# Editing a minibinder against a Hymenobacter TonB C-terminal domain-containing protein

The starting design is a 65-residue minibinder that lays its first helix across a sheet of the target, a TonB C-terminal domain-containing protein from Hymenobacter. Its second strand adds contacts alongside.

Target sequence: MKYFSLLLLLLPGLPARAQRLVLPSGEYMDTTSARQPPCPTYGVRYYSVQGKYPRSSSTLATEAQAFLRQQKQAYAGSGYVTFRFVIDCAGHRQPRVQVLQTDAQYHDYHFNSALVEALYAYFQTLTEWRVGRLQDKAVNYIAYLTFKIKDGNVVAVVP

Starting binder: MKLYRAYVYITLSNGRRISFEPDEKIAEEELSVVKKMYKRLFALDSIDLYGLKSTVKIKFEEIKQ

Predicted starting complex, target first:
């Protein structure tokens, strides 16, 4: 028989409740947790619920690049910036956002923080996330946006 | 330019198998990077959703016109 650590027992002092989907590892743009889940806490991946953002990938790329140009700052570097986050069952983006950064060969890398913060500011303008439904139940889902950067410019978004 | 579709096969550490098809068309020159990207992202999702490590296998198929 194995016991959970005393720290785990002290942390969850509340009655058992449906748990929120958690993104526990890595680098974050925002670590704020949602206060209370609005619905059952189980989640799926965005493709299981057609959770792709409703604007096309090319539209998002054009908008993101236009947003970067408005910052009146030259950016550098080539590679990928991915935001990972949860969309809850009401279609609201949860505040916790993980960021992954890589070079053009998809090895770990860090862009200048001004570029990443500008992409994050653009990302925060996106409010049209779909409600994910599985067998007519609204569910939480993990979503991502990956920005492909070439010489400091957004040239593509996935998905 | 040749475009590809991805098929994703995930085996969780408890033996459960999951498969799906992302709805992105992938240029031939991007296959190597997309394979690395999907392997990393979908393994992270397995931990976040199930608490389980996973093996992620990607197959690409050319989309004929």
């Amino acid at each position: 028989m194995k016991y959970f650590s005393l720290l785990l027992l002290l942390l969850p002092g509340l009655p058992a409740r449906a748990q929120r989907l958690v993104l526990p590892s890595g680098e974050y743009m925002d670590t704020t947790s949602a206060r209370q889940p609005p619905c059952p806490t189980y989640g799926v991946r965005y493709y299981s619920v057609q959770g792709k953002y409703p604007r096309s990938s090319s539209t998002l790329a054009t908008e993101a690049q236009a947003f970067l140009r408005q910052q009146k700052q030259a950016y550098a570097g080539s590679g990928y910036v991915t935001f990972r986050f949860v969309i809850d069952c009401a279609g609201h983006r949860q505040p916790r956002v993980q960021v992954l950064q890589t070079d053009a060969q998809y090895h770990d890398y860090h862009f200048n923080s001004a570029l990443v913060e500008a992409l994050y500011a653009y990302f925060q303008t996106l409010t049209e996330w779909r409600v994910g439904r599985l067998q007519d139940k609204a569910v939480n889902y993990i979503a991502y946006l990956t920005f492909k950067i070439k010489d400091g410019n957004v040239v593509a978004v996935v998905p | 330019m040749k475009l590809y579709r991805a098929y994703v096969y995930i085996t969780l550490s408890n033996g459960r198998r999951i498969s799906f098809e992302p709805d992105e068309k992938i240029a031939e020159e991007e296959l190597s990077v997309v394979k690395k990207m999907y392997k990393r992202l979908f393994a992270l999702d397995s931990i976040d959703l199930y608490g389980l490590k996973s093996t992620v296998k990607i197959k690409f198929e050319e989309i004929k016109q």

Along the helix, binder E30 pairs with target K148, while V33, K36, M37 and R40 gather around target Y106. Farther on, binder L41, L44, D45, S46, D48 and L49 meet a patch containing target R45, R84, I142 and Y144. From the strand, binder F20 rests against target R45 and Y47, and E24 against target P159.

All structures and binding outcomes here are computed, not measured. Each mutant is made from, and compared with, the parent, meaning the best design so far. Edits always name binder residues.

## K25Y

Is the K25Y mutant predicted to lose or gain affinity relative to the parent?

Result: It loses a great deal of predicted affinity. Binder K25, in the second strand, has no stable partner, whereas the tyrosine reaches target P159. The binder repositions, separating its E24 from that proline and its E30 from target K148. The new contact apparently costs more than it supplies.

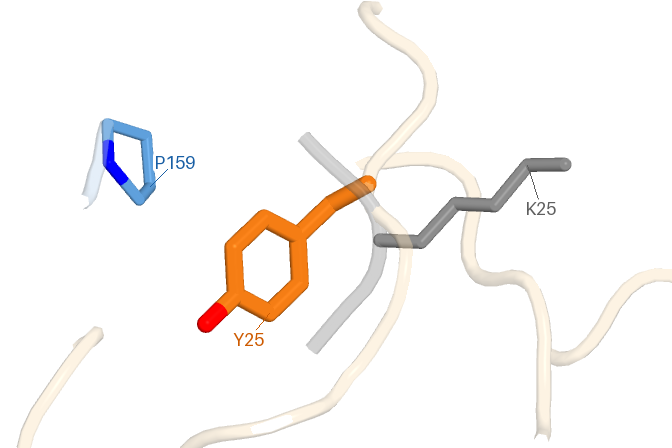
K25Y near target P159, with the old side chain in gray, the new one in orange and target residues in blue. Each close-up shows one of several predicted models, with close polar atoms joined by dashes; the description keeps to bonds found in a majority of the models.

## D45F

How does D45F alter the modelled interaction between binder and target?

Result: The modelled interaction is greatly diminished. Phenylalanine still touches target R45, I142 and Y144, but lacks aspartate's salt bridges to target R45 and R84 and its hydrogen bond to Y144. A nonpolar ring probably leaves these arginines poorly compensated.

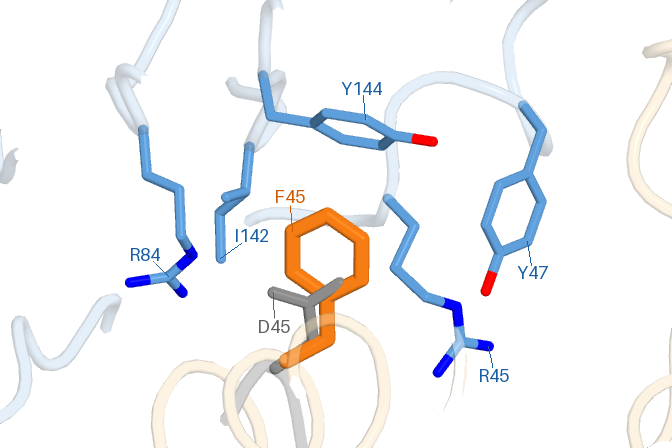
D45F among target R45, R84, I142 and Y144.

## M37N/S46D

Is the predicted effect of M37N/S46D on affinity enhancing, neutral or detrimental?

Result: Strongly detrimental, with no reliable binding arrangement predicted. In the parent, binder M37 lies against target Y80, Y106 and T146, and S46 hydrogen-bonds to target R45. Short, polar asparagine may suit that aromatic patch poorly, but either edit could be responsible.

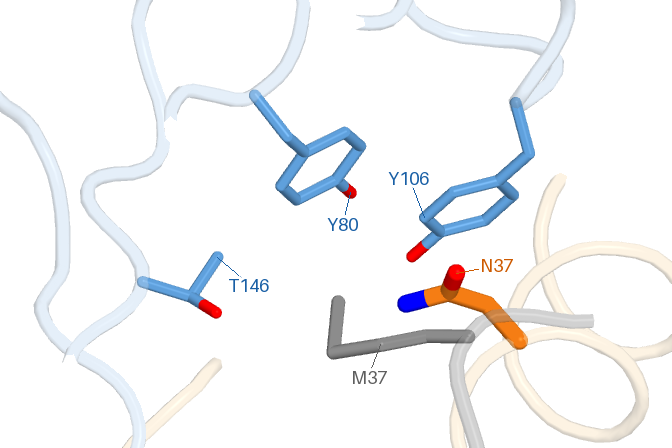
M37N with target Y80, Y106 and T146.

## V33A/L44H

Should V33A/L44H be expected to lose or gain affinity?

Result: Expected affinity falls sharply. Alanine trades valine's contacts with target Y80 and Y106 for Q105, and histidine gives up leucine's contact with target R84, only grazing R45. The binder resettles toward target Y46 and Y47, losing its K36 hydrogen bond to target Q105 and its R40 salt bridge to target D108. The original nonpolar pair may help seat the helix.

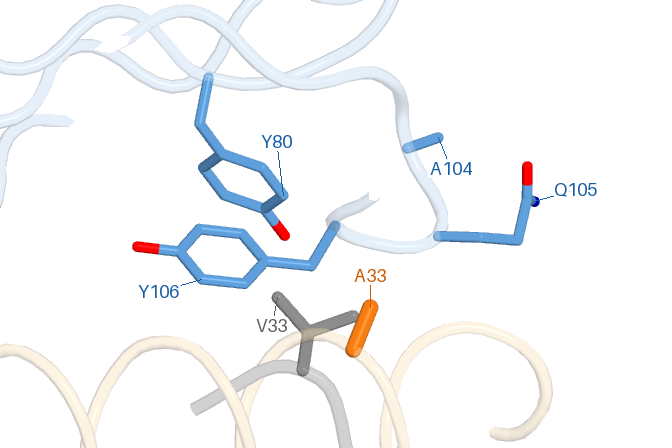
V33A with target Y80, Q105 and Y106.

## S46E/L49F

What does S46E/L49F do to the predicted interaction?

Result: The predicted interaction is much weaker. Glutamate loses serine's hydrogen bond to target R45 and finds no lasting partner. Phenylalanine keeps leucine's contacts with target G43 and R45, but not V44 or I142. New contacts with target Y47 and K52 in the altered pose evidently do not compensate.

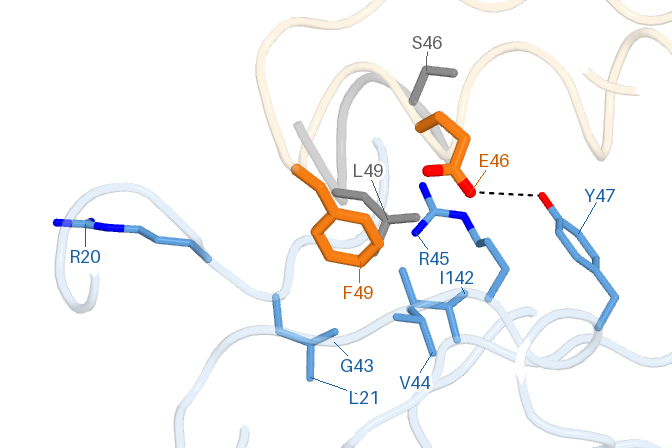
S46E/L49F with target G43, V44, R45 and I142.

## L44Y/Y50W

Would you class L44Y/Y50W as enhancing, neutral or detrimental to computed affinity?

Result: Highly detrimental to computed affinity. Binder position 44 switches from target R84 to L100, while either ring at 50 merely brushes target R45. Binder E24, D45 and L49 lose contact with target P159, I142 and V44, respectively. The larger side chains may disturb the helix's fit.

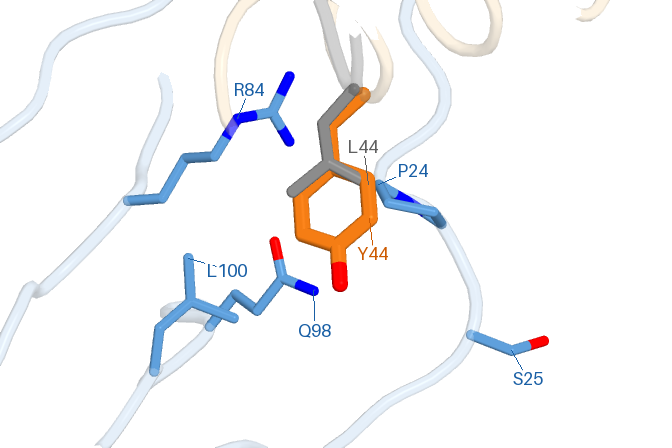
L44Y with target R84, Q98 and L100.

## D45Q

Does D45Q lose or gain predicted affinity against the parent?

Result: It loses predicted affinity by a wide margin. Glutamine hydrogen-bonds to target R45 and touches I142, as binder D48 now does too. However, both salt bridges and the bond to target Y144 disappear. Together with D45F, this suggests that the site needs negative charge, and that polarity alone is insufficient.

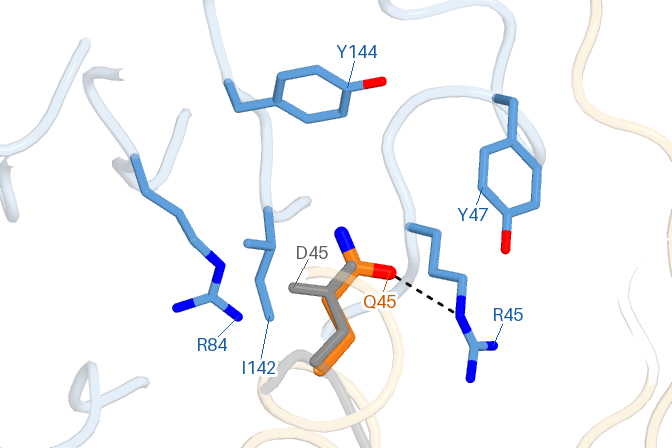
D45Q among target R45, R84, I142 and Y144.

## E30S/D45V

How is E30S/D45V expected to change the interaction?

Result: The expected interaction is severely diminished, and no pose can be trusted. The edits remove the binder acids that pair with target K148 at one end of the helix and target R45 and R84 at the other. Either loss could matter.

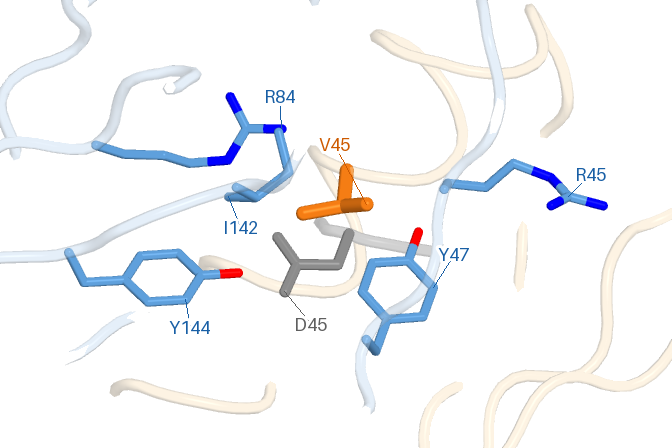
D45V with target R45, R84, I142 and Y144.

## K36M/D45W

Classify the predicted effect of K36M/D45W: enhancing, neutral or detrimental?

Result: Very detrimental, and the predicted placement is uncertain. Methionine cannot make lysine's side-chain hydrogen bond to the backbone of target Q105, and tryptophan offers the target arginines no charge. The earlier single edits at 45 suggest that losing the acid could be enough.

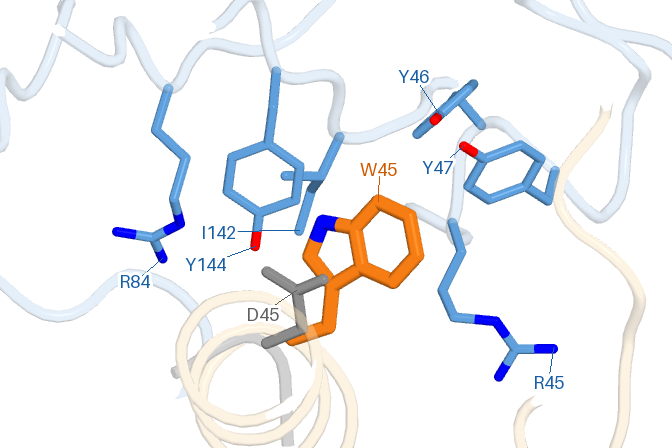
D45W with target R45, R84, I142 and Y144.

## D45E/F60L

Is D45E/F60L predicted to lose or gain affinity?

Result: It gains predicted affinity and becomes the parent. Glutamate keeps the salt bridge to target R45 but lets go of R84, I142 and Y144. Position 60, in the binder's third strand, has no consistent target contact before or after. Binder P22 and E24 gain contact with target Y47, and Y38 with target P159, while M37 leaves target Y80 and R40 leaves target L100. These exchanges do not clearly explain the gain or which edit supplies it.

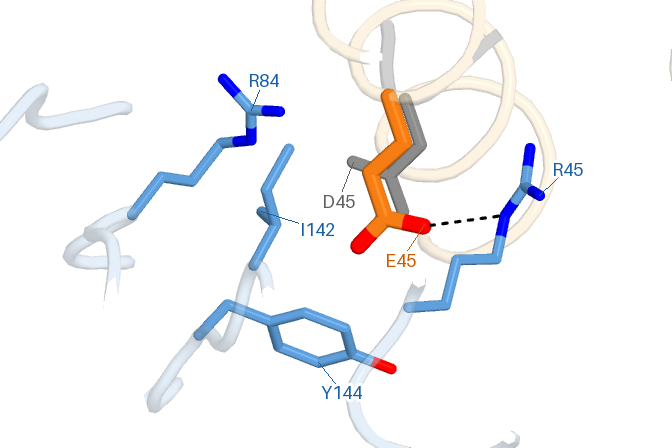
D45E among target R45, R84, I142 and Y144.

## E24M/M37F

How does E24M/M37F alter the computed interaction?

Result: The computed interaction is greatly diminished, with no dependable pose. In this parent, binder E24 hydrogen-bonds to target Y46 and Y47 and pairs with K52, roles that methionine cannot fill. A rigid ring may also fit poorly where binder M37 meets target Y106, T146 and P159.

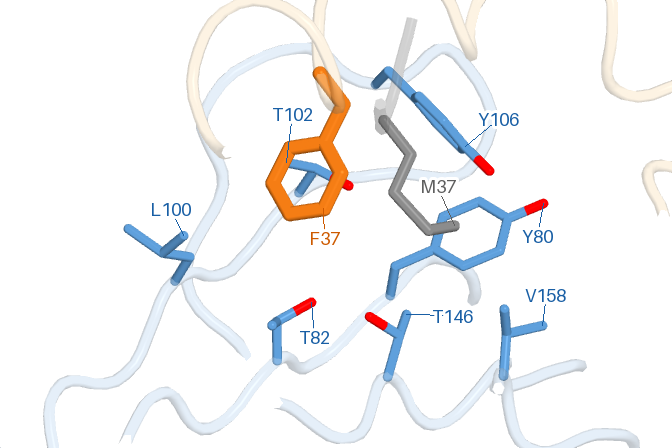
M37F with target Y80, Y106 and T146.

## K25L/E45L

Is K25L/E45L enhancing, neutral or detrimental to predicted affinity?

Result: Strongly detrimental, with no convincing complex predicted. Binder K25 only skims target P159, whereas E45 holds a salt bridge to target R45. Losing the acid is a plausible cause, though K25Y shows that position 25 can matter too.

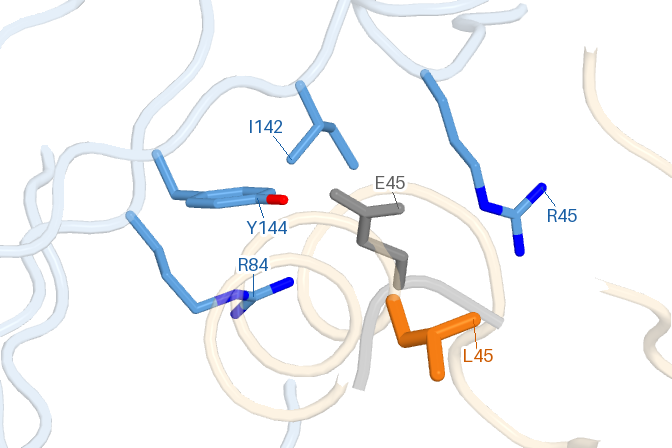
E45L laid onto the parent's pose, with target R45, R84, I142 and Y144.

## L41D/L49K

Does L41D/L49K lose or gain modelled affinity?

Result: Modelled affinity drops steeply. Aspartate retains leucine's contact with target Y144 but not R84, and lysine abandons target G43, V44, R45 and I142. The binder moves, and its E30 loses its bonds to target Y80 and K148. Charges seem to be poor substitutes for this pair of leucines.

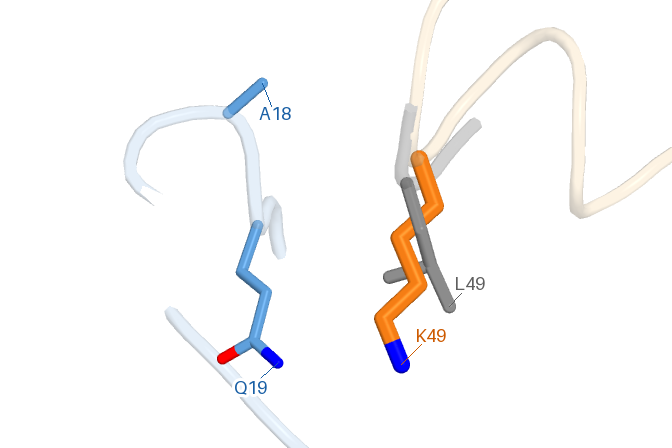
L49K with target A18 and Q19, the old binder laid onto the new pose.

## P22Y/E45D

What does P22Y/E45D do to the modelled interaction?

Result: The modelled interaction is enhanced, and this mutant becomes the parent, retaining F60L. Tyrosine, like proline, lies against target Y47. Aspartate restores the contacts with target R84, I142 and Y144, and binder Y38 gains a hydrogen bond to target Y46, though a few other contacts lapse. The fuller polar network or the broader ring could explain the gain.

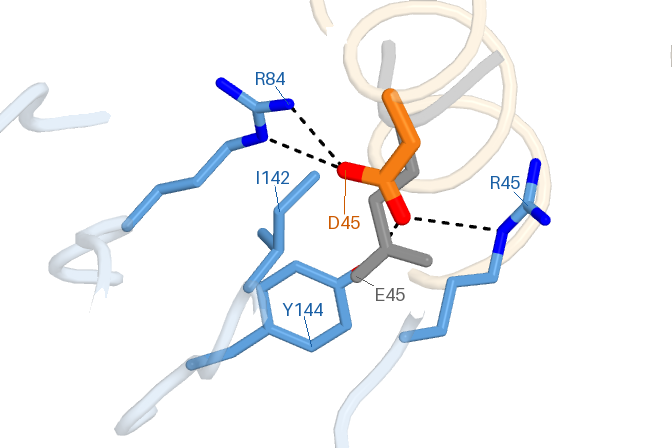
E45D among target R45, R84, I142 and Y144.

## E30K/D45S

Classify the expected effect of E30K/D45S on affinity: enhancing, neutral or detrimental?

Result: Highly detrimental, with the binder's predicted position unresolved. Binder E30 bonds to target Y80 and K148 in the parent, so lysine there would probably face repulsion. Serine also removes the charge facing target R45 and R84.

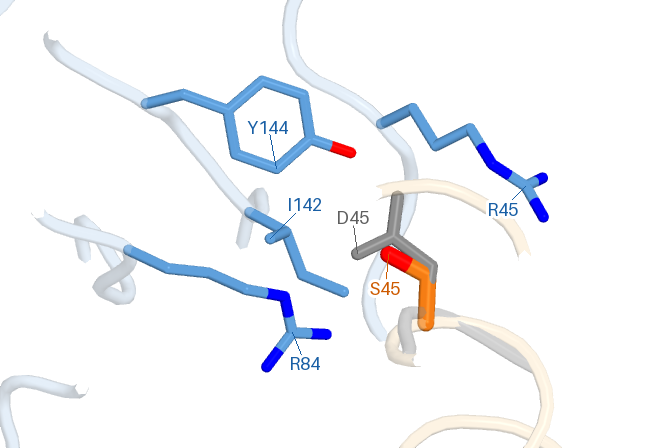
D45S laid onto the parent's pose, with target R45, R84, I142 and Y144.

## F20E

Is F20E expected to lose or gain affinity relative to the parent?

Result: It gains expected affinity and is kept. Phenylalanine simply rests against target R45 and Y47. Glutamate still touches Y47, hydrogen-bonds to it and forms a salt bridge with R45. Binder F42 gains a backbone hydrogen bond to that arginine and contact with target Y144, while binder I47 and D48 leave target P24. An acid appears to use this site's polar groups better than the ring does.

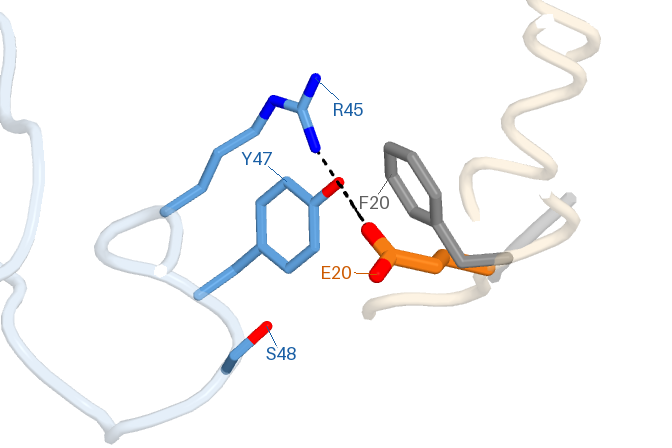
F20E with target R45, Y47 and S48.

## What this target wants from a binder

The best design carries F20E/P22Y/F60L, with D45 restored. Its interface is modelled with confidence, and it is predicted to bind far better than the start.

Final binder: MKLYRAYVYITLSNGRRISEEYDEKIAEEELSVVKKMYKRLFALDSIDLYGLKSTVKIKLEEIKQ

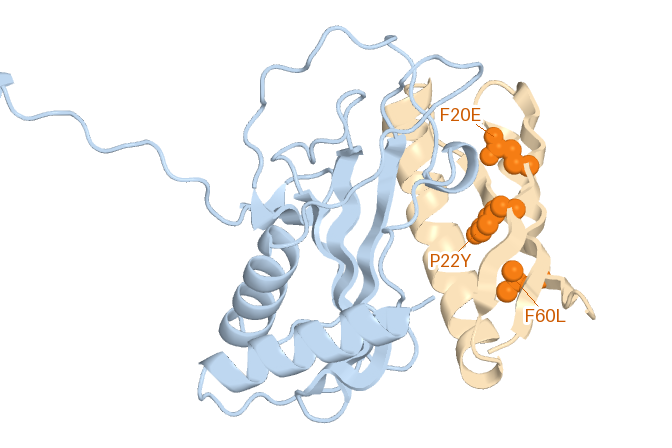
The final complex, with the target in pale blue, the binder in pale orange and side chains that differ from the start as orange spheres.

The predictions favor acids facing the target's basic residues. The clearest cases are binder position 20, beside target R45 and Y47, and position 45, where aspartate bridges target R45 and R84 and glutamate also appears workable. Binder E24, E30 and D48 pair with target K52, K148 and R84, respectively, though their individual value is untested.

The favored design also keeps nonpolar side chains along the helix: V33 and M37 against target Y106, L41 and F42 against Y144, L44 against R84 and L100, and L49 against I142. Binder K36 and R40 supply polar links to target Q105 and D108, while the rings of binder Y22 and Y38 meet target Y47 and Y46.

The predictions argue against an uncharged residue at binder position 45 or tyrosine at 25. On the weaker evidence of paired edits, they also disfavor removing the acids at 24 and 30, or putting polar, charged or aromatic replacements at 37, 41, 44 and 49.